The binder, an antibody Fv, covers an arginine-rich patch of the bacterial ribonuclease VapC, formed by two helical stretches and the loops that follow them. All structures and binding changes described here come from computation, and no experiment has checked them.

Target: MILVDTSAWIEFLRDTGSPSCERVTELLGLEIATCDPVRMEVFAGARDEAHLRSLRGLLARATTLETSPTDYEDAAALYRGCRRGGETVRKLIDCLIAAHAIRAHIPLLQADANFDVLARHTPLMLDRV

Starting design: VH: EVQLVESGGGLVQPGGSLRLSCAASGYTSDDYLIHWVRQAPGKGLEWIGGIDLDDGDTIFSPKFKGRFTISADTSKNTAYLQMNSLRAEDTAVYYCARTGSGGVFAYWGQGTLVTVSS VL: DIQMTQSPSSLSASVGDRVTITCRASSSSGVGVVHWYQQKPGKAPKLLIYSASILQSGVPSRFSGSRSGTDFTLTISSLQPEDFATYYCQQYNYKSYSWTFGQGTKVEIK

Predicted structure:
């Protein structure tokens, strides 16, 4: 099972042909995970109600990892840990997404350099393509 | 191109004090730490603490907090290790190291020997 | 808090042998990635592998690293005379903001 980050979904939805775009296509036939922070970011990008329904249908095939209050505390710890380790993650929501993957012990598929920073300082596993 | 030069080591009597300097040169990033690591003769590596040269924030191994302090002069890209109330067991080679990508100690100085002996 | 225990503490091996050194964290709490260093007598440590498995520039491809849970492994596929050294693992704890070295593994050629 692999948690698919918003950045990888965007690559897939834009049909970029990137390695992460192709990886999402492969994973649609397998077990994938999502979480509410990813769902929030993907749905916020909808242009109209028809598009939103399509995005909901797409993400409905994933297993949703429920967000715990400890994920927020862990996200803060991940941010501070990277910063005190010498690198800054620019978006706290990426730390929150990483907290879900770490707690579930599953890799994260992404296309955002912030997750490379997290993987260098924390136990976050990346599904590298 | 990144270089670290330690200085200030030498012989000191028990109970004495010594200040070590780590002069860093070569630019790699605004977000990096300078760390102090020591190695007693025939022993392993032991992390003492580190400092962020940008804001002066320090972190310490719990073992060394209290007797040792770390400071910096950011205008000179220099970190300092102040050691007080020295004991024979503080005899070691003292290294400074600078983090590279991923918080790894990618750059090391040659070390400076501190001998605490009467 | 987190201790890093290396196994073995020392070993003797012949040129050409495959050498494996293991480093285990005492707990998974806040343990990030593990790095590997080589130190020759009288010299500063030298970075070999960072982030468990990535070779530092200029390090021979006979060196490799891997991870399985809280166990981290350094492998030398075919030991060379210049690989006589002491090897240290190091972890960063992202919750306590601390770096911990393993106790070291001395590799003797012969």

Numbering runs sequentially along each chain. Binder residues are marked heavy or light, and all others belong to the target. Each round mutates the reference, the best design so far.

Q: Heavy Gly103 grazes Gly85 and His121. What does changing heavy glycine 103 to leucine do?

A: The variant is predicted to bind worse and is dropped. It has no reliable docked position, perhaps because there is little room for a side chain here.

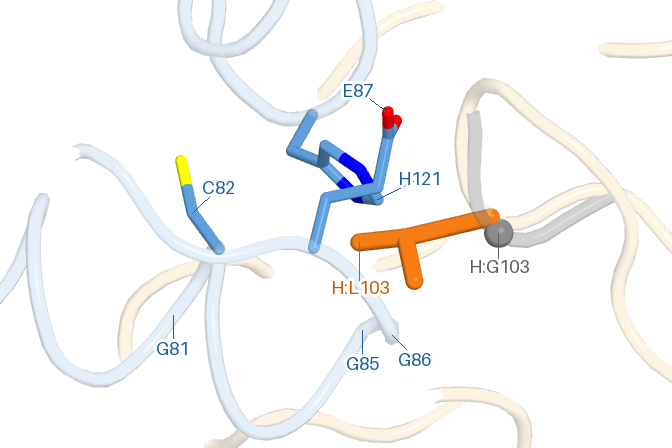
Heavy glycine 103 to leucine, overlaid on the earlier pose near Gly85 and His121, with the old side chain gray, the new one orange and target residues blue. Here and below, any dashes link polar atoms that lie close in one sampled model; the text follows the consensus of the predictions, so the two can differ.

Q: Light Gly32 lies just within reach of His121, Thr122 and Pro123. How does light glycine 32 to histidine fare?

A: It is predicted to be helpful and becomes the reference. The histidine hydrogen-bonds to the backbone of Ala119 and Thr122 and rests against His121 and Thr122. Anchoring this loop probably helps, though contacts elsewhere also shift.

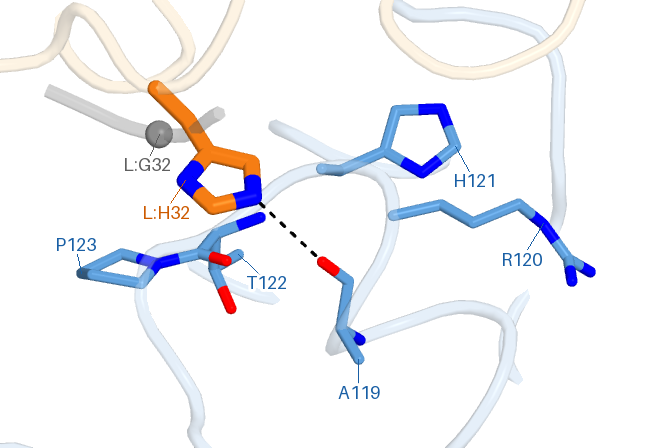
Light glycine 32 to histidine, beside Ala119, His121 and Thr122.

Q: Heavy Asp57 forms a salt bridge with Arg84, and the heavy Gly102 backbone hydrogen-bonds to His121. Light Tyr97 hydrogen-bonds to Arg80 and lies against Gly81 and Arg84. What follows from heavy aspartate 57 to tyrosine, heavy glycine 102 to leucine and light tyrosine 97 to phenylalanine?

A: This is expected to be a much weaker binder, and the reference stays. No trustworthy complex emerges. Removing a charge and a hydroxyl that both engage arginines is a plausible cause, but the three mutations cannot be separated.

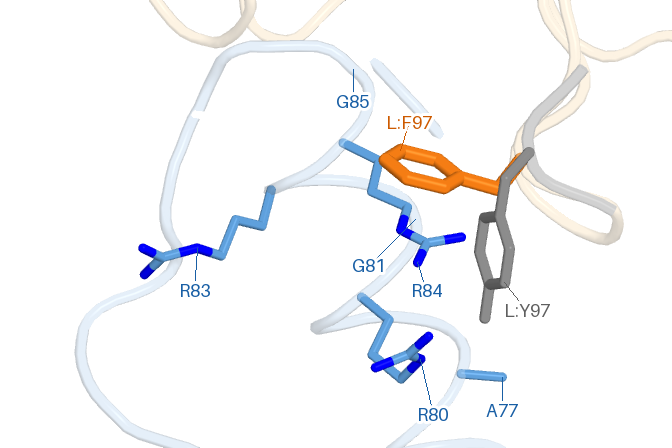
Light tyrosine 97 to phenylalanine, overlaid on the earlier pose near Arg80, Gly81 and Arg84.

Q: Heavy Gly102 bonds to His121, light His32 bonds to Ala119 and Thr122, and light Val33 brushes Arg120. What about heavy glycine 102 to tyrosine, light histidine 32 to glycine and light valine 33 to proline?

A: The trio is predicted to bind better and is carried forward. The histidine's bonds disappear, but the new tyrosine and proline both press against Arg120, and light Tyr94 gains Ala77, Leu78 and Gly81. Broader packing may outweigh the lost bonds, though no single mutation can claim the credit.

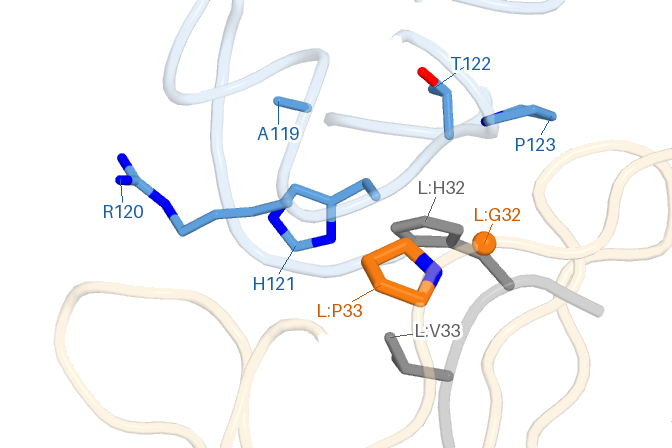
Light histidine 32 to glycine and light valine 33 to proline, near Arg120, His121 and Thr122.

Q: Heavy Leu33 sits against Gly86. What happens with heavy leucine 33 to tryptophan?

A: A stronger binder is expected, and it becomes the reference. The tryptophan lies against Arg84, where its broad ring likely suits the long, flat-tipped arginine side chain.

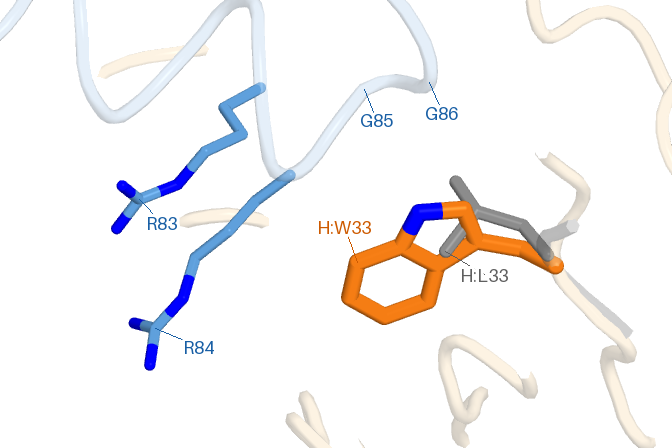
Heavy leucine 33 to tryptophan, beside Arg84 and Gly86.

Q: Heavy Ser101 only skims Glu87. What is the effect of heavy serine 101 to glutamate?

A: The mutation is predicted to be harmless but no help, so it is not kept. The glutamate also only skims Glu87, apparently too loosely for the like charges to matter.

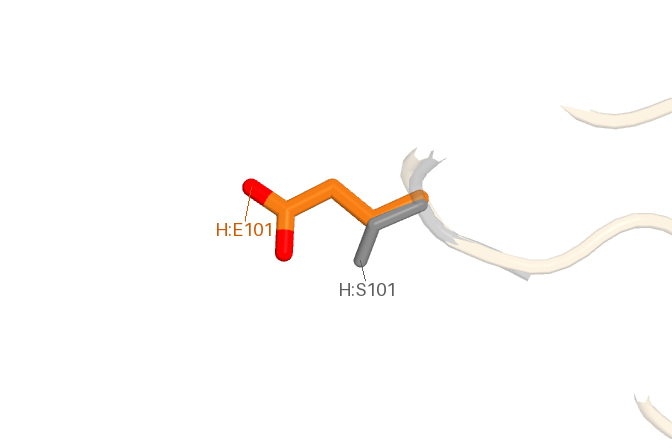
Heavy serine 101 to glutamate, with no target residue close enough to draw.

Q: Light Gly32 is again loosely beside His121, Thr122 and Pro123, while light Tyr94 spans Ala77, Leu78, Gly81, Thr122 and Pro123. How do light glycine 32 to threonine and light tyrosine 94 to isoleucine perform?

A: The pair is predicted to bind far worse and is discarded. The threonine meets His121. The isoleucine reaches Gly81, His121 and Thr122 but misses Ala77, Leu78 and Pro123. Losing the ring that bridges both helical stretches may be the cost, although the threonine could contribute.

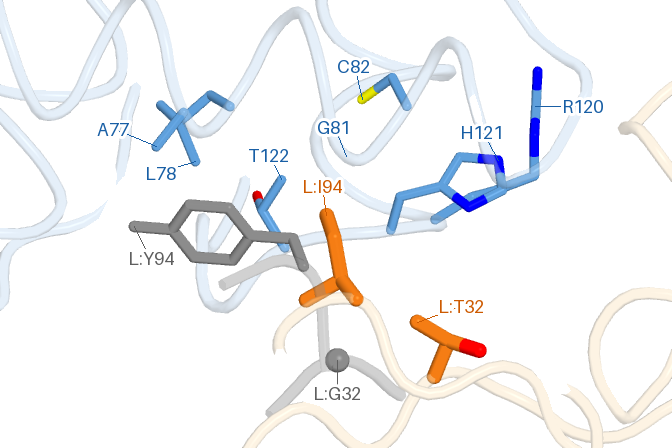
Light tyrosine 94 to isoleucine and light glycine 32 to threonine, near Ala77, Leu78, Gly81, His121 and Thr122.

Q: Heavy Asp57 pairs with Arg84, and light Ser51 is at the fringe of Arg120. What comes of heavy aspartate 57 to leucine with light serine 51 to lysine?

A: Together they are predicted to be very harmful, and neither is kept. The leucine leans on Arg83 and Arg84 without balancing their charge, and the lysine brings another positive charge against Arg120. Either could be responsible, and a salt bridge gained between heavy Asp52 and Arg83 does not compensate.

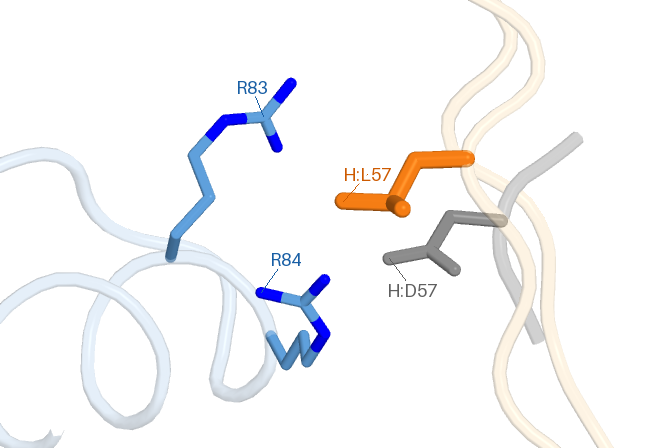
Heavy aspartate 57 to leucine, beside Arg83 and Arg84.

Q: Heavy Ile59 contacts Arg84. Light Tyr92 covers Gly81 and Gly85 and hydrogen-bonds to their backbone. What do heavy isoleucine 59 to lysine and light tyrosine 92 to tryptophan do?

A: The result is expected to be a far weaker binder, so the reference stands. Its placement on the target is uncertain. The lysine may repel Arg84, or the tryptophan may be too bulky against the helix.

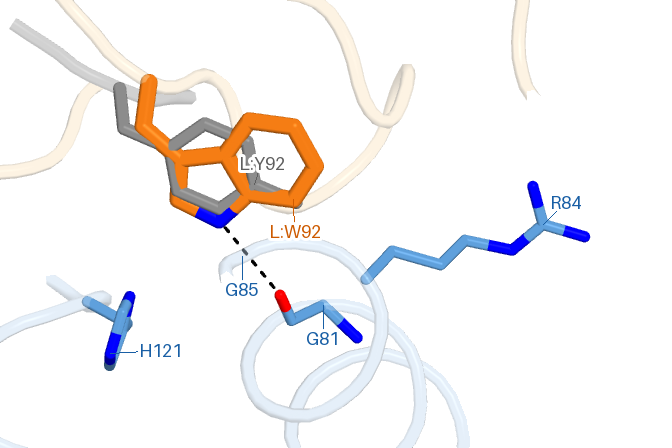
Light tyrosine 92 to tryptophan, near Gly81, Arg84 and Gly85.

Q: Light Pro33 rests on Arg120. How does light proline 33 to glycine compare?

A: It is predicted to bind worse, and the proline stays. The glycine makes a backbone-to-backbone hydrogen bond with Arg120, but the ring's contact is gone and light Tyr94 loses Ala77. Proline probably supplies both packing and loop stiffness.

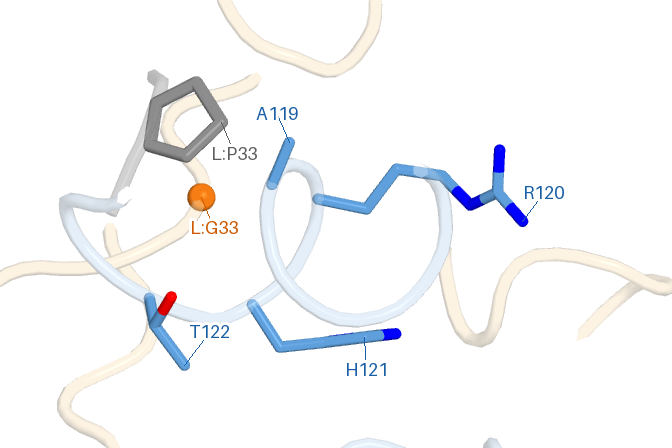
Light proline 33 to glycine, beside Arg120.

Q: Heavy Ser101 still has only a faint contact with Glu87. What about heavy serine 101 to threonine?

A: The variant is predicted to bind about as well and is not adopted. The threonine has no lasting target contact, which suggests this position contributes little.

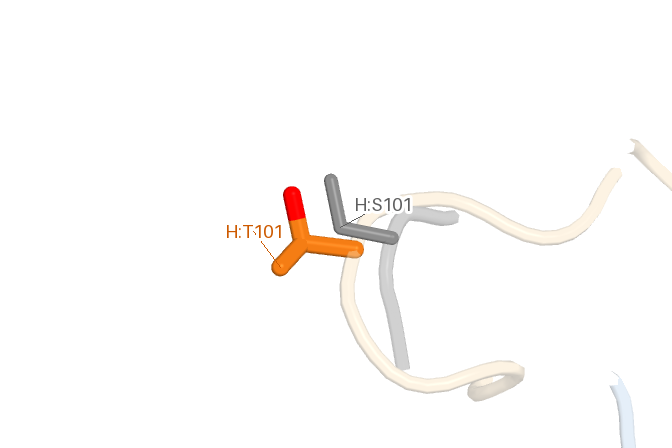
Heavy serine 101 to threonine, with no target residue within drawing range.

Q: Light Gly30 grazes Pro123, and light Tyr92 bonds to the backbone of Gly81 and Gly85. What results from light glycine 30 to asparagine and light tyrosine 92 to phenylalanine?

A: The pair is predicted to be neutral, leaving the reference in place. The asparagine settles against Pro123. The phenylalanine loses the hydrogen bonds but covers Gly81, Arg84 and Gly85. The ring may matter more than its hydroxyl, unless the asparagine masks a loss.

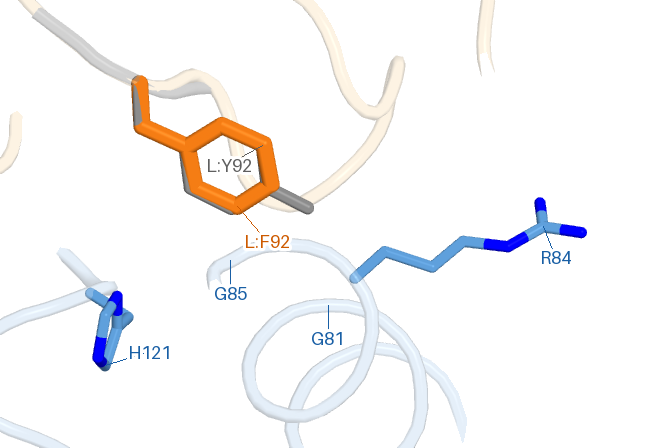
Light tyrosine 92 to phenylalanine, near Gly81, Arg84 and Gly85.

Q: Light Ser28 makes glancing contact with Pro123. What does light serine 28 to threonine bring?

A: It is predicted to be harmless, without a gain, and the serine remains. The contact stays just as faint, so the extra methyl group seems to find nothing to hold.

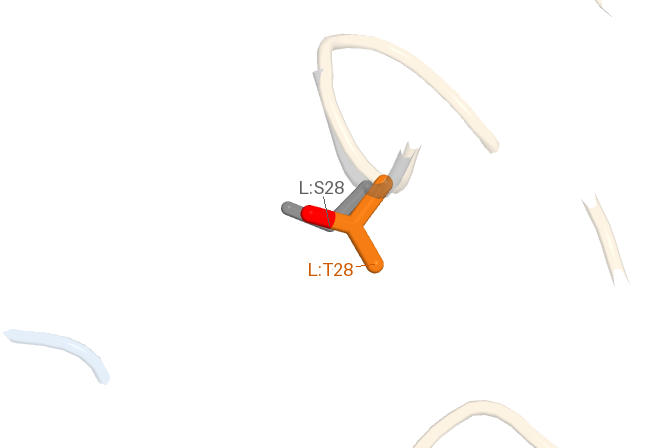
Light serine 28 to threonine, with no target residue near enough to show.

Q: Heavy Ser101 skims Glu87, heavy Gly103 brushes Gly85, Gly86 and His121, and light Tyr92 covers Gly81 and Gly85. How do heavy serine 101 to aspartate, heavy glycine 103 to arginine and light tyrosine 92 to valine fare?

A: This set is predicted to bind much worse and is abandoned. It finds no dependable binding position. Crowding at heavy 103 would echo the leucine result, and valine lacks the ring at light 92, but neither cause is isolated.

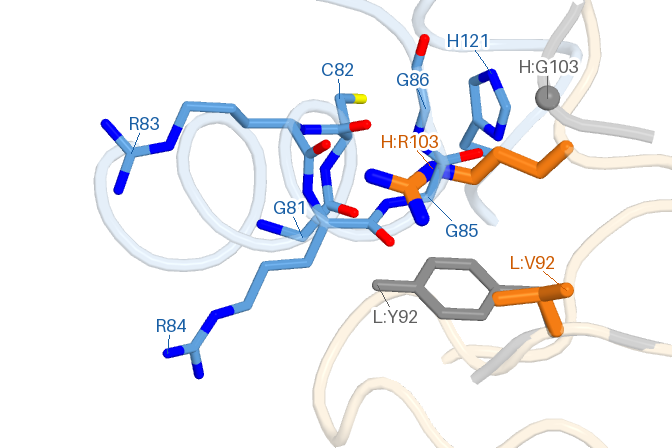
Heavy glycine 103 to arginine and light tyrosine 92 to valine, overlaid on the earlier pose near Gly81, Gly85 and His121.

Q: Heavy Tyr102 lies against Glu87 and Arg120, with a backbone hydrogen bond to His121. Light Val31 grazes Thr122 and Pro123. What happens with heavy tyrosine 102 to glutamate and light valine 31 to glycine?

A: The pair is predicted to be helpful and becomes the reference. The glutamate only brushes Arg120, and the glycine stays loosely near Thr122 and Pro123, so their own contacts do not explain the gain. The binder may seat better overall: heavy Trp33 adds Gly86 and a hydrogen bond to the Arg83 backbone, and light Tyr92 reaches His121.

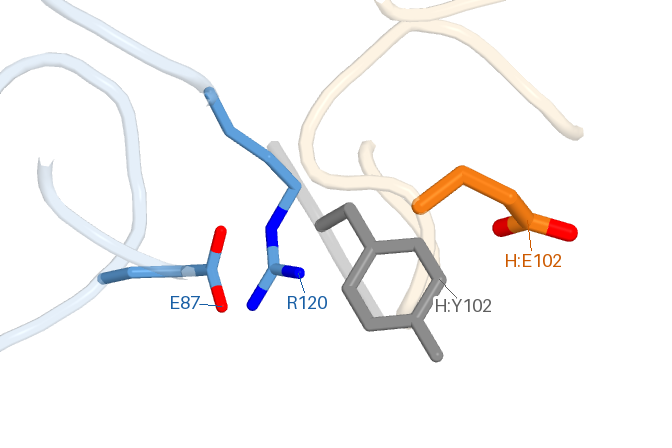
Heavy tyrosine 102 to glutamate, near Glu87 and Arg120.

That design is the best overall and is predicted to bind far better than the start. It carries heavy Trp33 and Glu102 with light Gly31 and Pro33.

Final design: VH: EVQLVESGGGLVQPGGSLRLSCAASGYTSDDYWIHWVRQAPGKGLEWIGGIDLDDGDTIFSPKFKGRFTISADTSKNTAYLQMNSLRAEDTAVYYCARTGSEGVFAYWGQGTLVTVSS VL: DIQMTQSPSSLSASVGDRVTITCRASSSSGGGPVHWYQQKPGKAPKLLIYSASILQSGVPSRFSGSRSGTDFTLTISSLQPEDFATYYCQQYNYKSYSWTFGQGTKVEIK

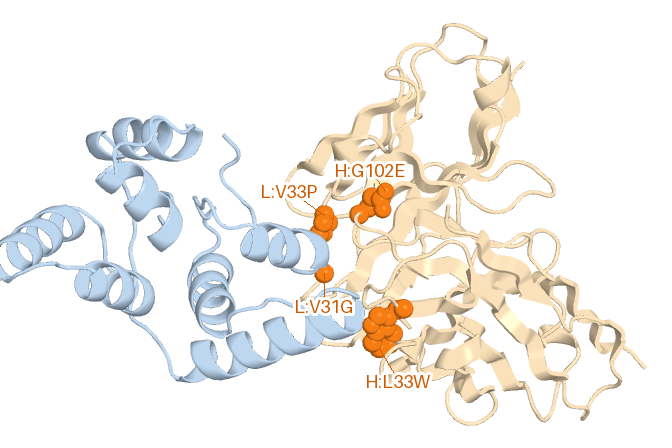
The final complex, with the target pale blue, the binder pale orange and side chains that differ from the start as orange spheres.

The predictions favor surrounding Arg84 with a large aromatic at heavy 33, an acid at heavy 57 and a nonpolar side chain at heavy 59. They favor aromatic rings along the same helix: light Tyr97 at Arg80, tyrosine or perhaps phenylalanine at light 92 over Gly81 and Gly85, and light Tyr94 bridging Ala77 and Leu78 to Thr122 and Pro123. Light Trp99, never mutated, also meets Gly85, and proline at light 33 suits Arg120.

The predictions discourage bulk at heavy 103, lysines beside the target's arginines, and loss of the heavy 57 acid or the light-chain rings, although most of that evidence comes from combined mutations. Heavy 101 and light 28 appear to offer little.